# Substitutions in a minibinder against a cupin type-2 domain-containing protein

A histidine on a loop marked the binding site of this target, a cupin type-2 domain-containing protein. A 79-residue minibinder met that loop with its third helix, while its second helix lay against another loop. Every structure here was modelled, and every verdict on binding came from a calculation rather than an experiment.

Target: MNKSPINKSDIHPINPLKGVYRKTLIYNDSVMLCHFTLEKNANIPMHSHKENQIGYVIKGQIKFLTDDNEFIVKEGDSYIFNSNEKHGALILENAEIIDIFNPSRQDYI

Starting binder: SIVDDIADFLEEGKKLDYKQREKELKKIVKKHGLDGDKELAEEFVYNVANLMEASWQSGDTVEEFAEKLKKIVDEYLSQ

The two are predicted to dock like this:
Amino acid sequence: MNKSPINKSDIHPINPLKGVYRKTLIYNDSVMLCHFTLEKNANIPMHSHKENQIGYVIKGQIKFLTDDNEFIVKEGDSYIFNSNEKHGALILENAEIIDIFNPSRQDYI
Amino acid sequence: SIVDDIADFLEEGKKLDYKQREKELKKIVKKHGLDGDKELAEEFVYNVANLMEASWQSGDTVEEFAEKLKKIVDEYLSQ
């Protein structure tokens, strides 16, 4: 785990996918806060993970996909993906979001 | 085979970011002589890189990844 405060400008981004940039900001064993910069037309393929995930859209527009549904989020919207819920995304407009995971994603450290 | 080479790259690829993975995947495609159509090869590399990330996120075994990869390769070769 790391210590407060953390500013995103001090974190080097990880580029896991074309047009997707992740910063793991602050975390302990139970919760993790990440910031994402997402380029228009980036595609996050369908995947799942055991960690619960909530998020908030700082700016931009994203189409989220689940097995049964799709929905669009924009500035000010929040979303949740429960443990092992399959989801993916298409970035409709350049976006910034924060995601919070419970428990912390060890693969993001 | 190209499936074998990409599957063998999976563990080392996890340590790389997207740009580095893309570069290595392009080398593998070229090694197998499958880079004749530039746009199709770029789309293939993009789809494989996405599969790699999705498989890591989902906890796929190398065998599960290879099965999914074979479908992408078969579709590419049928083009």
């Amino acid at each position: 785990m790391n210590k407060s405060p953390i500013n995103k400008s001090d974190i080097h981004p990880i580029n896991p996918l074309k047009g997707v940039y992740r910063k793991t900001l602050i975390y302990n064993d139970s919760v993790m806060l990440c910031h994402f910069t997402l380029e228009k037309n980036a595609n996050i393929p369908m995947h799942s993970h055991k960690e619960n995930q909530i998020g908030y859209v700082i700016k931009g527009q994203i189409k989220f996909l689940t097995d049964d549904n799709e929905f669009i989020v924009k500035e000010g919207d929040s979303y949740i993906f429960n443990s092992n819920e399959k989801h993916g995304a298409l970035i409709l407009e350049n976006a910034e979001i924060i995601d919070i995971f419970n428990p912390s994603r060890q693969d993001y450290i | 085979s190209i499936v074998d080479d990409i599957a063998d790259f999976l563990e080392e690829g996890k340590k790389l970011d997207y740009k580095q993975r893309e570069k290595e995947l392009k080398k593998i495609v070229k090694k197998h002589g499958l880079d004749g159509d530039k746009e199709l090869a770029e789309e293939f590399v993009y789809n494989v890189a996405n599969l790699m990330e999705a498989s890591w996120q989902s906890g796929d075994t190398v065998e599960e990844f290879a099965e999914k990869l074979k479908k992408i390769v078969d579709e590419y070769l049928s083009q």

Each round made one substitution in the template, meaning the best binder up to that point.

## Round 1: Q57P

Binder Q57, in helix 3, rested against target H47 and hydrogen-bonded to target R105. Replacing it with proline hurt predicted binding. No reliable pose emerged, but proline lacks the side-chain amide and may also have distorted the helix.

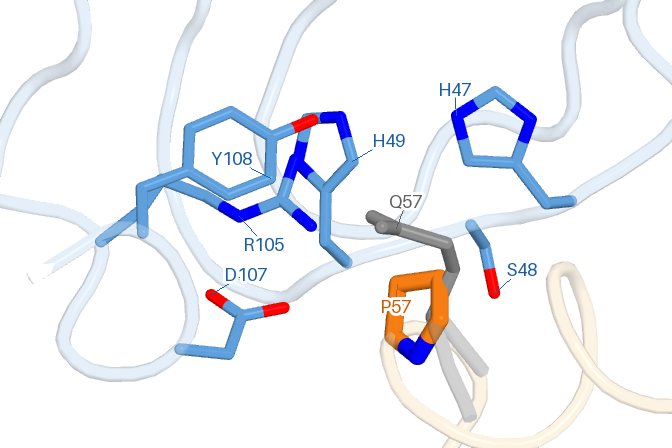
Q57P, with the old side chain gray, the new one orange, and target residues including H47 and R105 blue. Only one of the repeated predictions is pictured each time, with dashes for its possible hydrogen bonds; the discussion ignores those that don't recur across predictions.

## Round 2: Y18L

Binder Y18, in helix 2, lay against target N15, L17 and K18 and shared a backbone hydrogen bond with N15. Much weaker binding was computed for Y18L. Its placement was uncertain, though leucine plausibly covered too little of this loop to replace the ring.

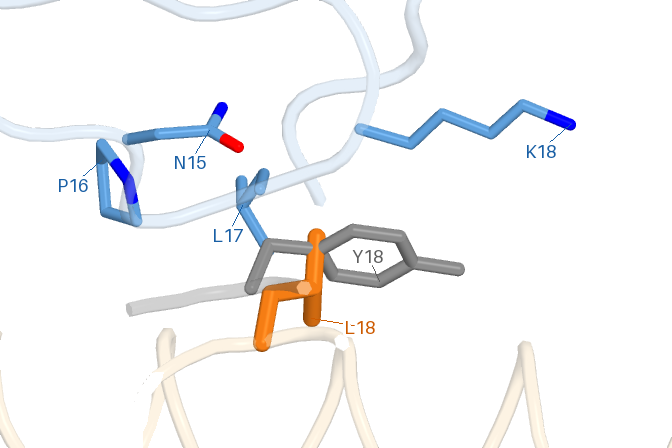
Y18L beside target N15, P16, L17 and K18.

## Round 3: S58F

Binder S58, in helix 3, hydrogen-bonded to the backbone of target S48. With S58F applied, binding was expected to weaken sharply. There was no trustworthy pose, but phenylalanine cannot make that side-chain bond and was probably too bulky.

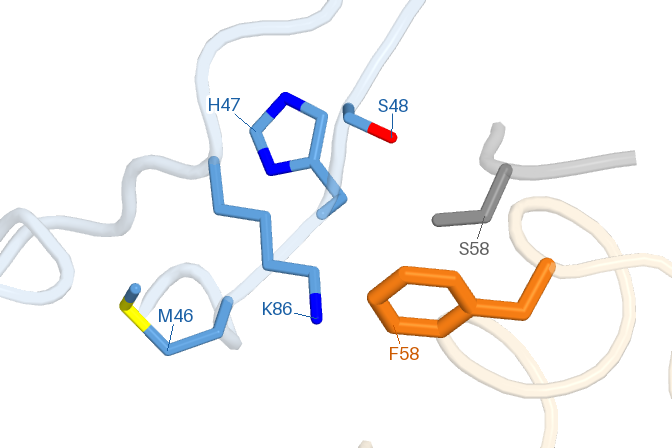
S58F near target M46, H47 and S48.

## Round 4: N50Y

Binder N50, in helix 3, only grazed target L17, N43 and P45. N50Y gave a far looser predicted binder than the template. The complex was poorly defined, so crowding by the ring was only a guess.

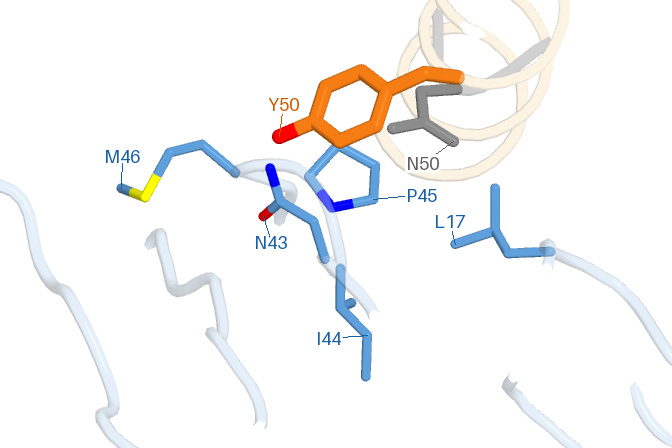
N50Y with target L17, N43 and P45.

## Round 5: N50R

Arginine next replaced the same asparagine at the fringe of target L17, N43 and P45. In the N50R variant, modelled recognition was much poorer. Again no dependable pose appeared, and the two results suggested little room for large side chains.

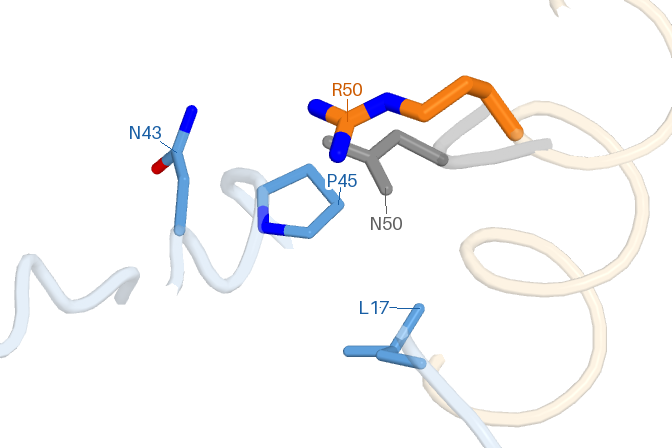
N50R near target L17, N43 and P45.

## Round 6: K19N

Binder K19, in helix 2, just brushed target N15. Changing it to asparagine helped predicted binding, and K19N entered the template. The new residue touched target N15 just as lightly, so the contacts did not explain the gain.

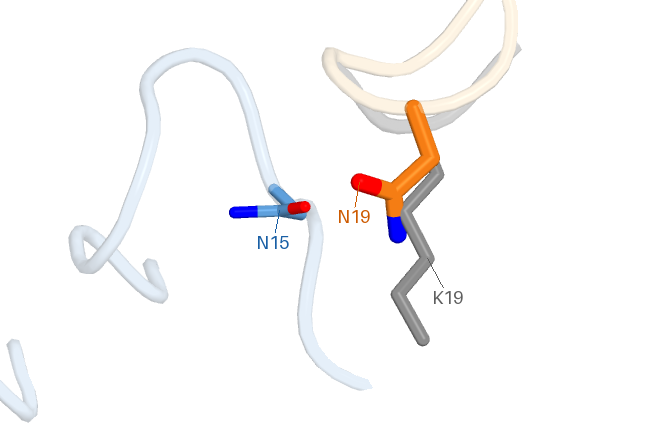
K19N beside target N15.

## Round 7: S58D

Aspartate replaced the binder serine that bonded to the backbone of target S48. Computed binding was much weaker. Binder D58 kept that bond, but binder E53 lost the contact with target P16 that it had in the template. Repulsion between the two acidic side chains may have contributed.

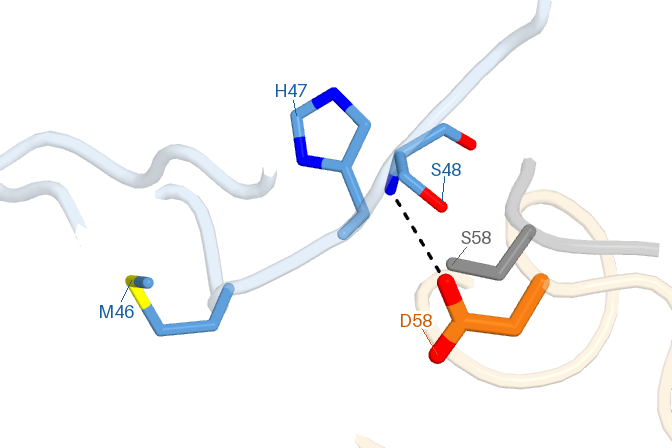
S58D with target M46, H47 and S48.

## Round 8: E53W

Binder E53, in helix 3, leaned on target P16 and L17. With E53W applied, binding was predicted to strengthen greatly, and the substitution was carried forward alongside K19N. Tryptophan kept both contacts and added target I44, P45 and H47. Its broad indole probably bridged the two largely nonpolar stretches better than a charged glutamate could.

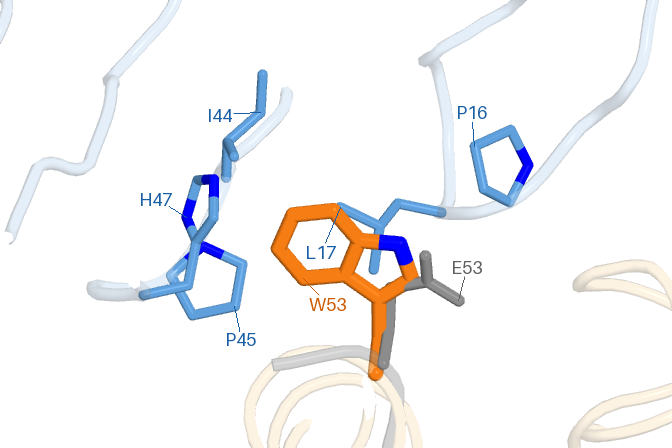
E53W among target P16, L17, I44, P45 and H47.

## Round 9: N50Q

In the new template, binder N50 sat against target P45. N50Q was predicted to bind about as tightly and was not kept. Glutamine retained that contact and added a hydrogen bond to the backbone of target N43. The cost of ordering and desolvating a longer side chain may have cancelled the benefit.

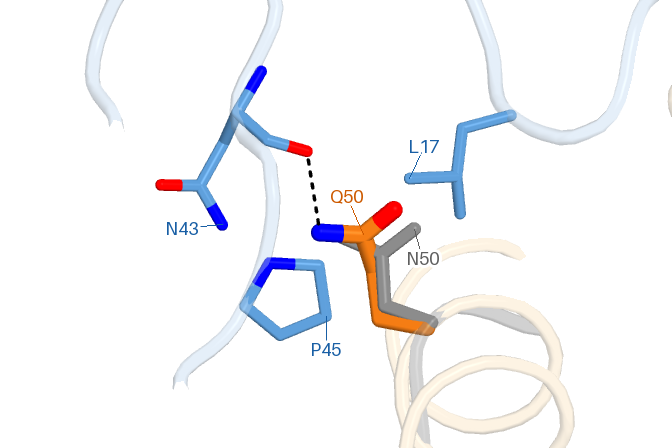
N50Q beside target L17, N43 and P45.

## Round 10: Q57M

Binder Q57 still touched target H47 and bonded to target R105. In the Q57M variant, predicted recognition was essentially intact, and the template stayed unchanged. Methionine lost the hydrogen bond but remained against target H47, suggesting that a flexible, unbranched chain could compensate through packing.

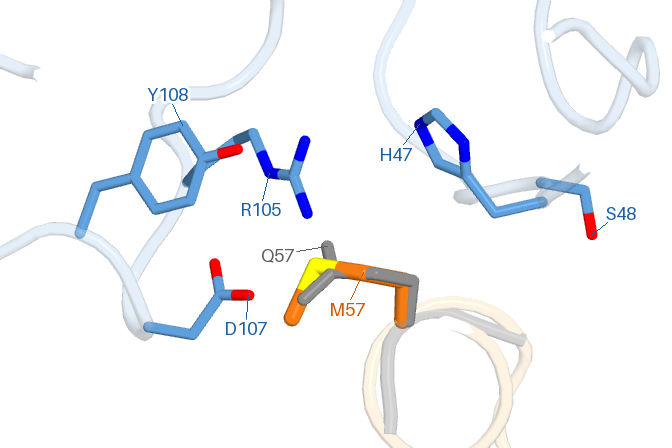
Q57M near target H47, R105 and Y108.

## Round 11: R21F

Binder R21, in helix 2, hydrogen-bonded to the backbone of target P16. Putting phenylalanine there badly hurt predicted binding. The ring found no consistent contact with the target, probably because it had neither arginine's reach nor its hydrogen-bond donors.

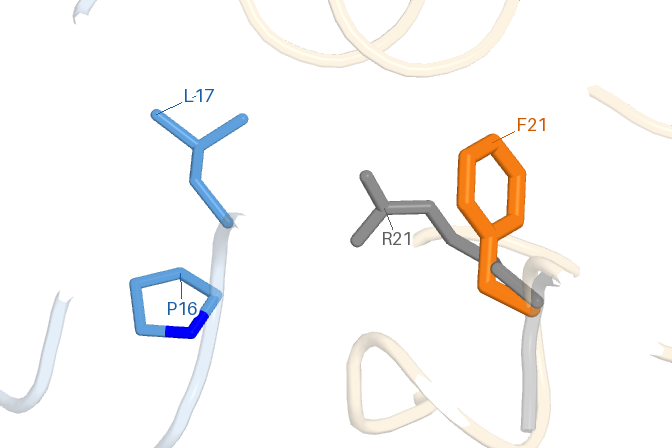
R21F with target P16 and L17.

## Round 12: Y46H

Binder Y46, in helix 3, lay against target K18. Weaker binding was computed for Y46H. Histidine still touched that lysine, but its smaller, more polar ring may have covered the lysine's hydrocarbon stem less well.

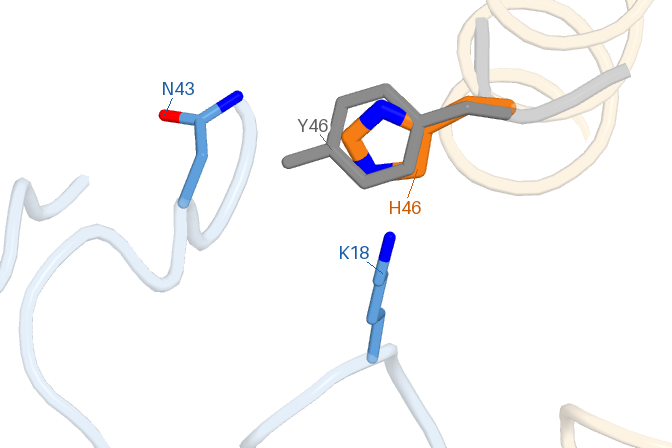
Y46H beside target K18 and N43.

## Round 13: N50F

Phenylalanine replaced binder N50, which rested on target P45. With this substitution, binding was expected to weaken greatly. The ring touched target N43, I44 and P45, so wider contact did not mean a better fit. As with tyrosine and arginine, its bulk may have disturbed the seating of the helix.

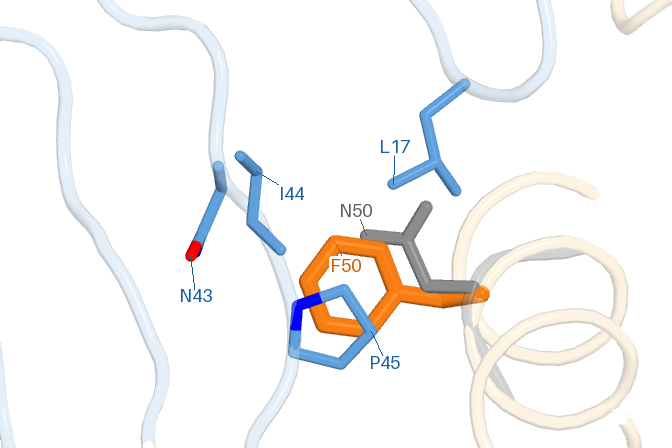
N50F near target N43, I44 and P45.

## Round 14: W53Y

Binder W53 spanned target P16, L17, I44, P45 and H47. W53Y made a much looser predicted binder than the template. Tyrosine held on to target P16, L17 and P45 but lost I44 and H47, suggesting that a single ring was too small for the patch.

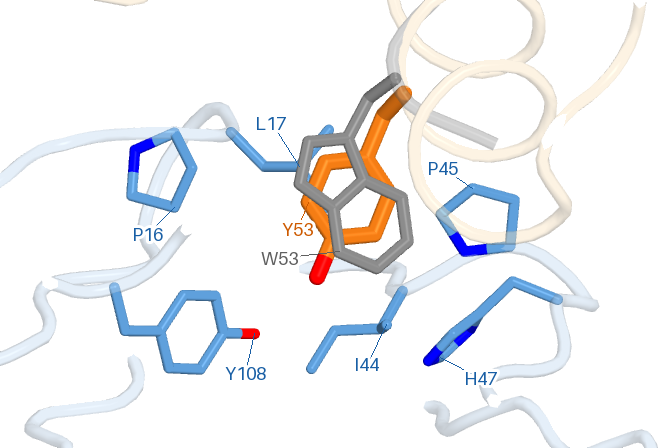
W53Y among target P16, L17, I44, P45 and H47.

## Round 15: W53M

Methionine then replaced the same tryptophan, which reached from target P16 across to H47. In the W53M variant, modelled recognition was far poorer. No pose was convincing enough to interpret, but hydrophobicity without the indole's size and shape seemed insufficient.

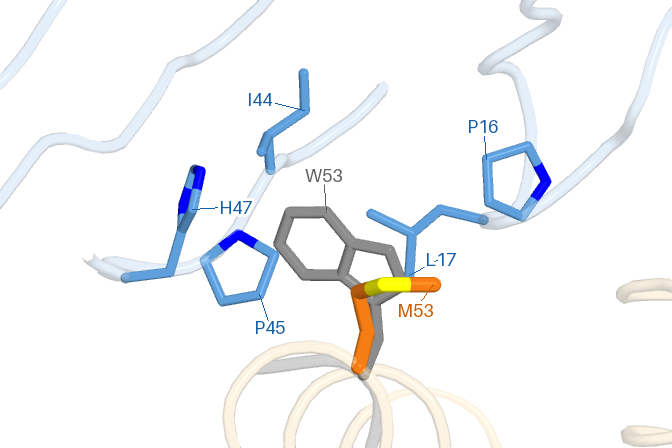
W53M with target P16, L17, I44, P45 and H47.

## Round 16: Q57L

Leucine took the place of binder Q57, the partner of target H47 and R105. This hurt predicted binding severely. Like methionine, leucine touched target H47 without bonding to R105, so the missing bond alone could not explain the drop. Its branched shape may have fitted poorly.

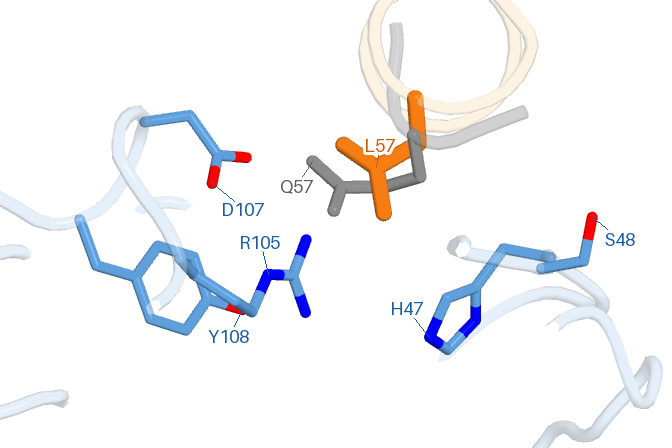
Q57L near target H47, R105 and Y108.

## Round 17: S58D

Binder S58, still bonded to the backbone of target S48, was again changed to aspartate, now in the template containing W53. Tighter binding was computed, and S58D was kept. Aspartate preserved the backbone bond and gained one to the side chain of target S48. The reversal from round 7 depended on E53W, which may have removed a repelling charge or steadied the helix.

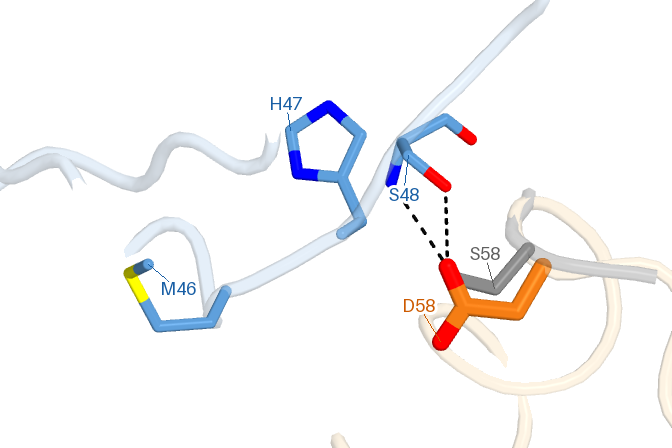
S58D beside target M46, H47 and S48.

## The design with K19N, E53W and S58D

The best design carried these three substitutions. It was predicted to bind far better than the starting binder, and its interface was modelled with confidence.

Final binder: SIVDDIADFLEEGKKLDYNQREKELKKIVKKHGLDGDKELAEEFVYNVANLMWASWQDGDTVEEFAEKLKKIVDEYLSQ

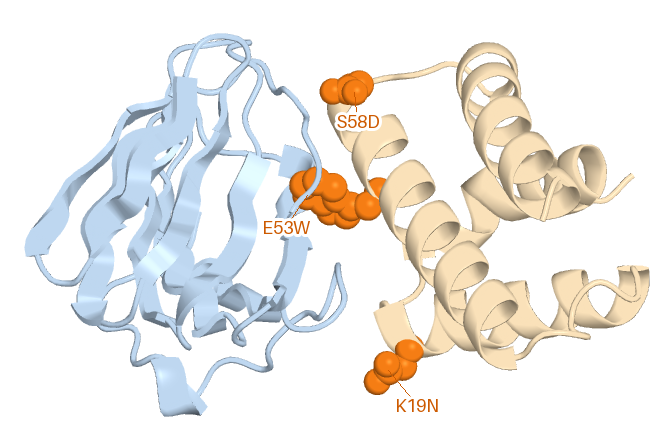
The whole final complex, with the target pale blue, the binder pale orange and the changed side chains as orange spheres.

## What this target wanted from a binder

Above all, the predictions favored tryptophan at binder position 53, joining target P16 and L17 to I44, P45 and H47. Glutamate, tyrosine and methionine all fell well short. Along the target loop from N15 to K18, they preferred tyrosines at binder positions 18 and 46 for packing, and arginine at 21 to reach the backbone. Asparagine was favored over lysine at binder position 19, for no evident structural reason.

Elsewhere on binder helix 3, the predictions favored a modest amide, asparagine or glutamine, at 50 and an unbranched glutamine or methionine at 57. Position 58 called for a small hydrogen-bonding partner for target S48, with aspartate beating serine only once binder W53 was present.

The choices to avoid in the binder, according to these predictions, were aromatic rings or arginine at 50, proline or leucine at 57, phenylalanine at 21 or 58, and the smaller leucine and histidine at 18 and 46 respectively.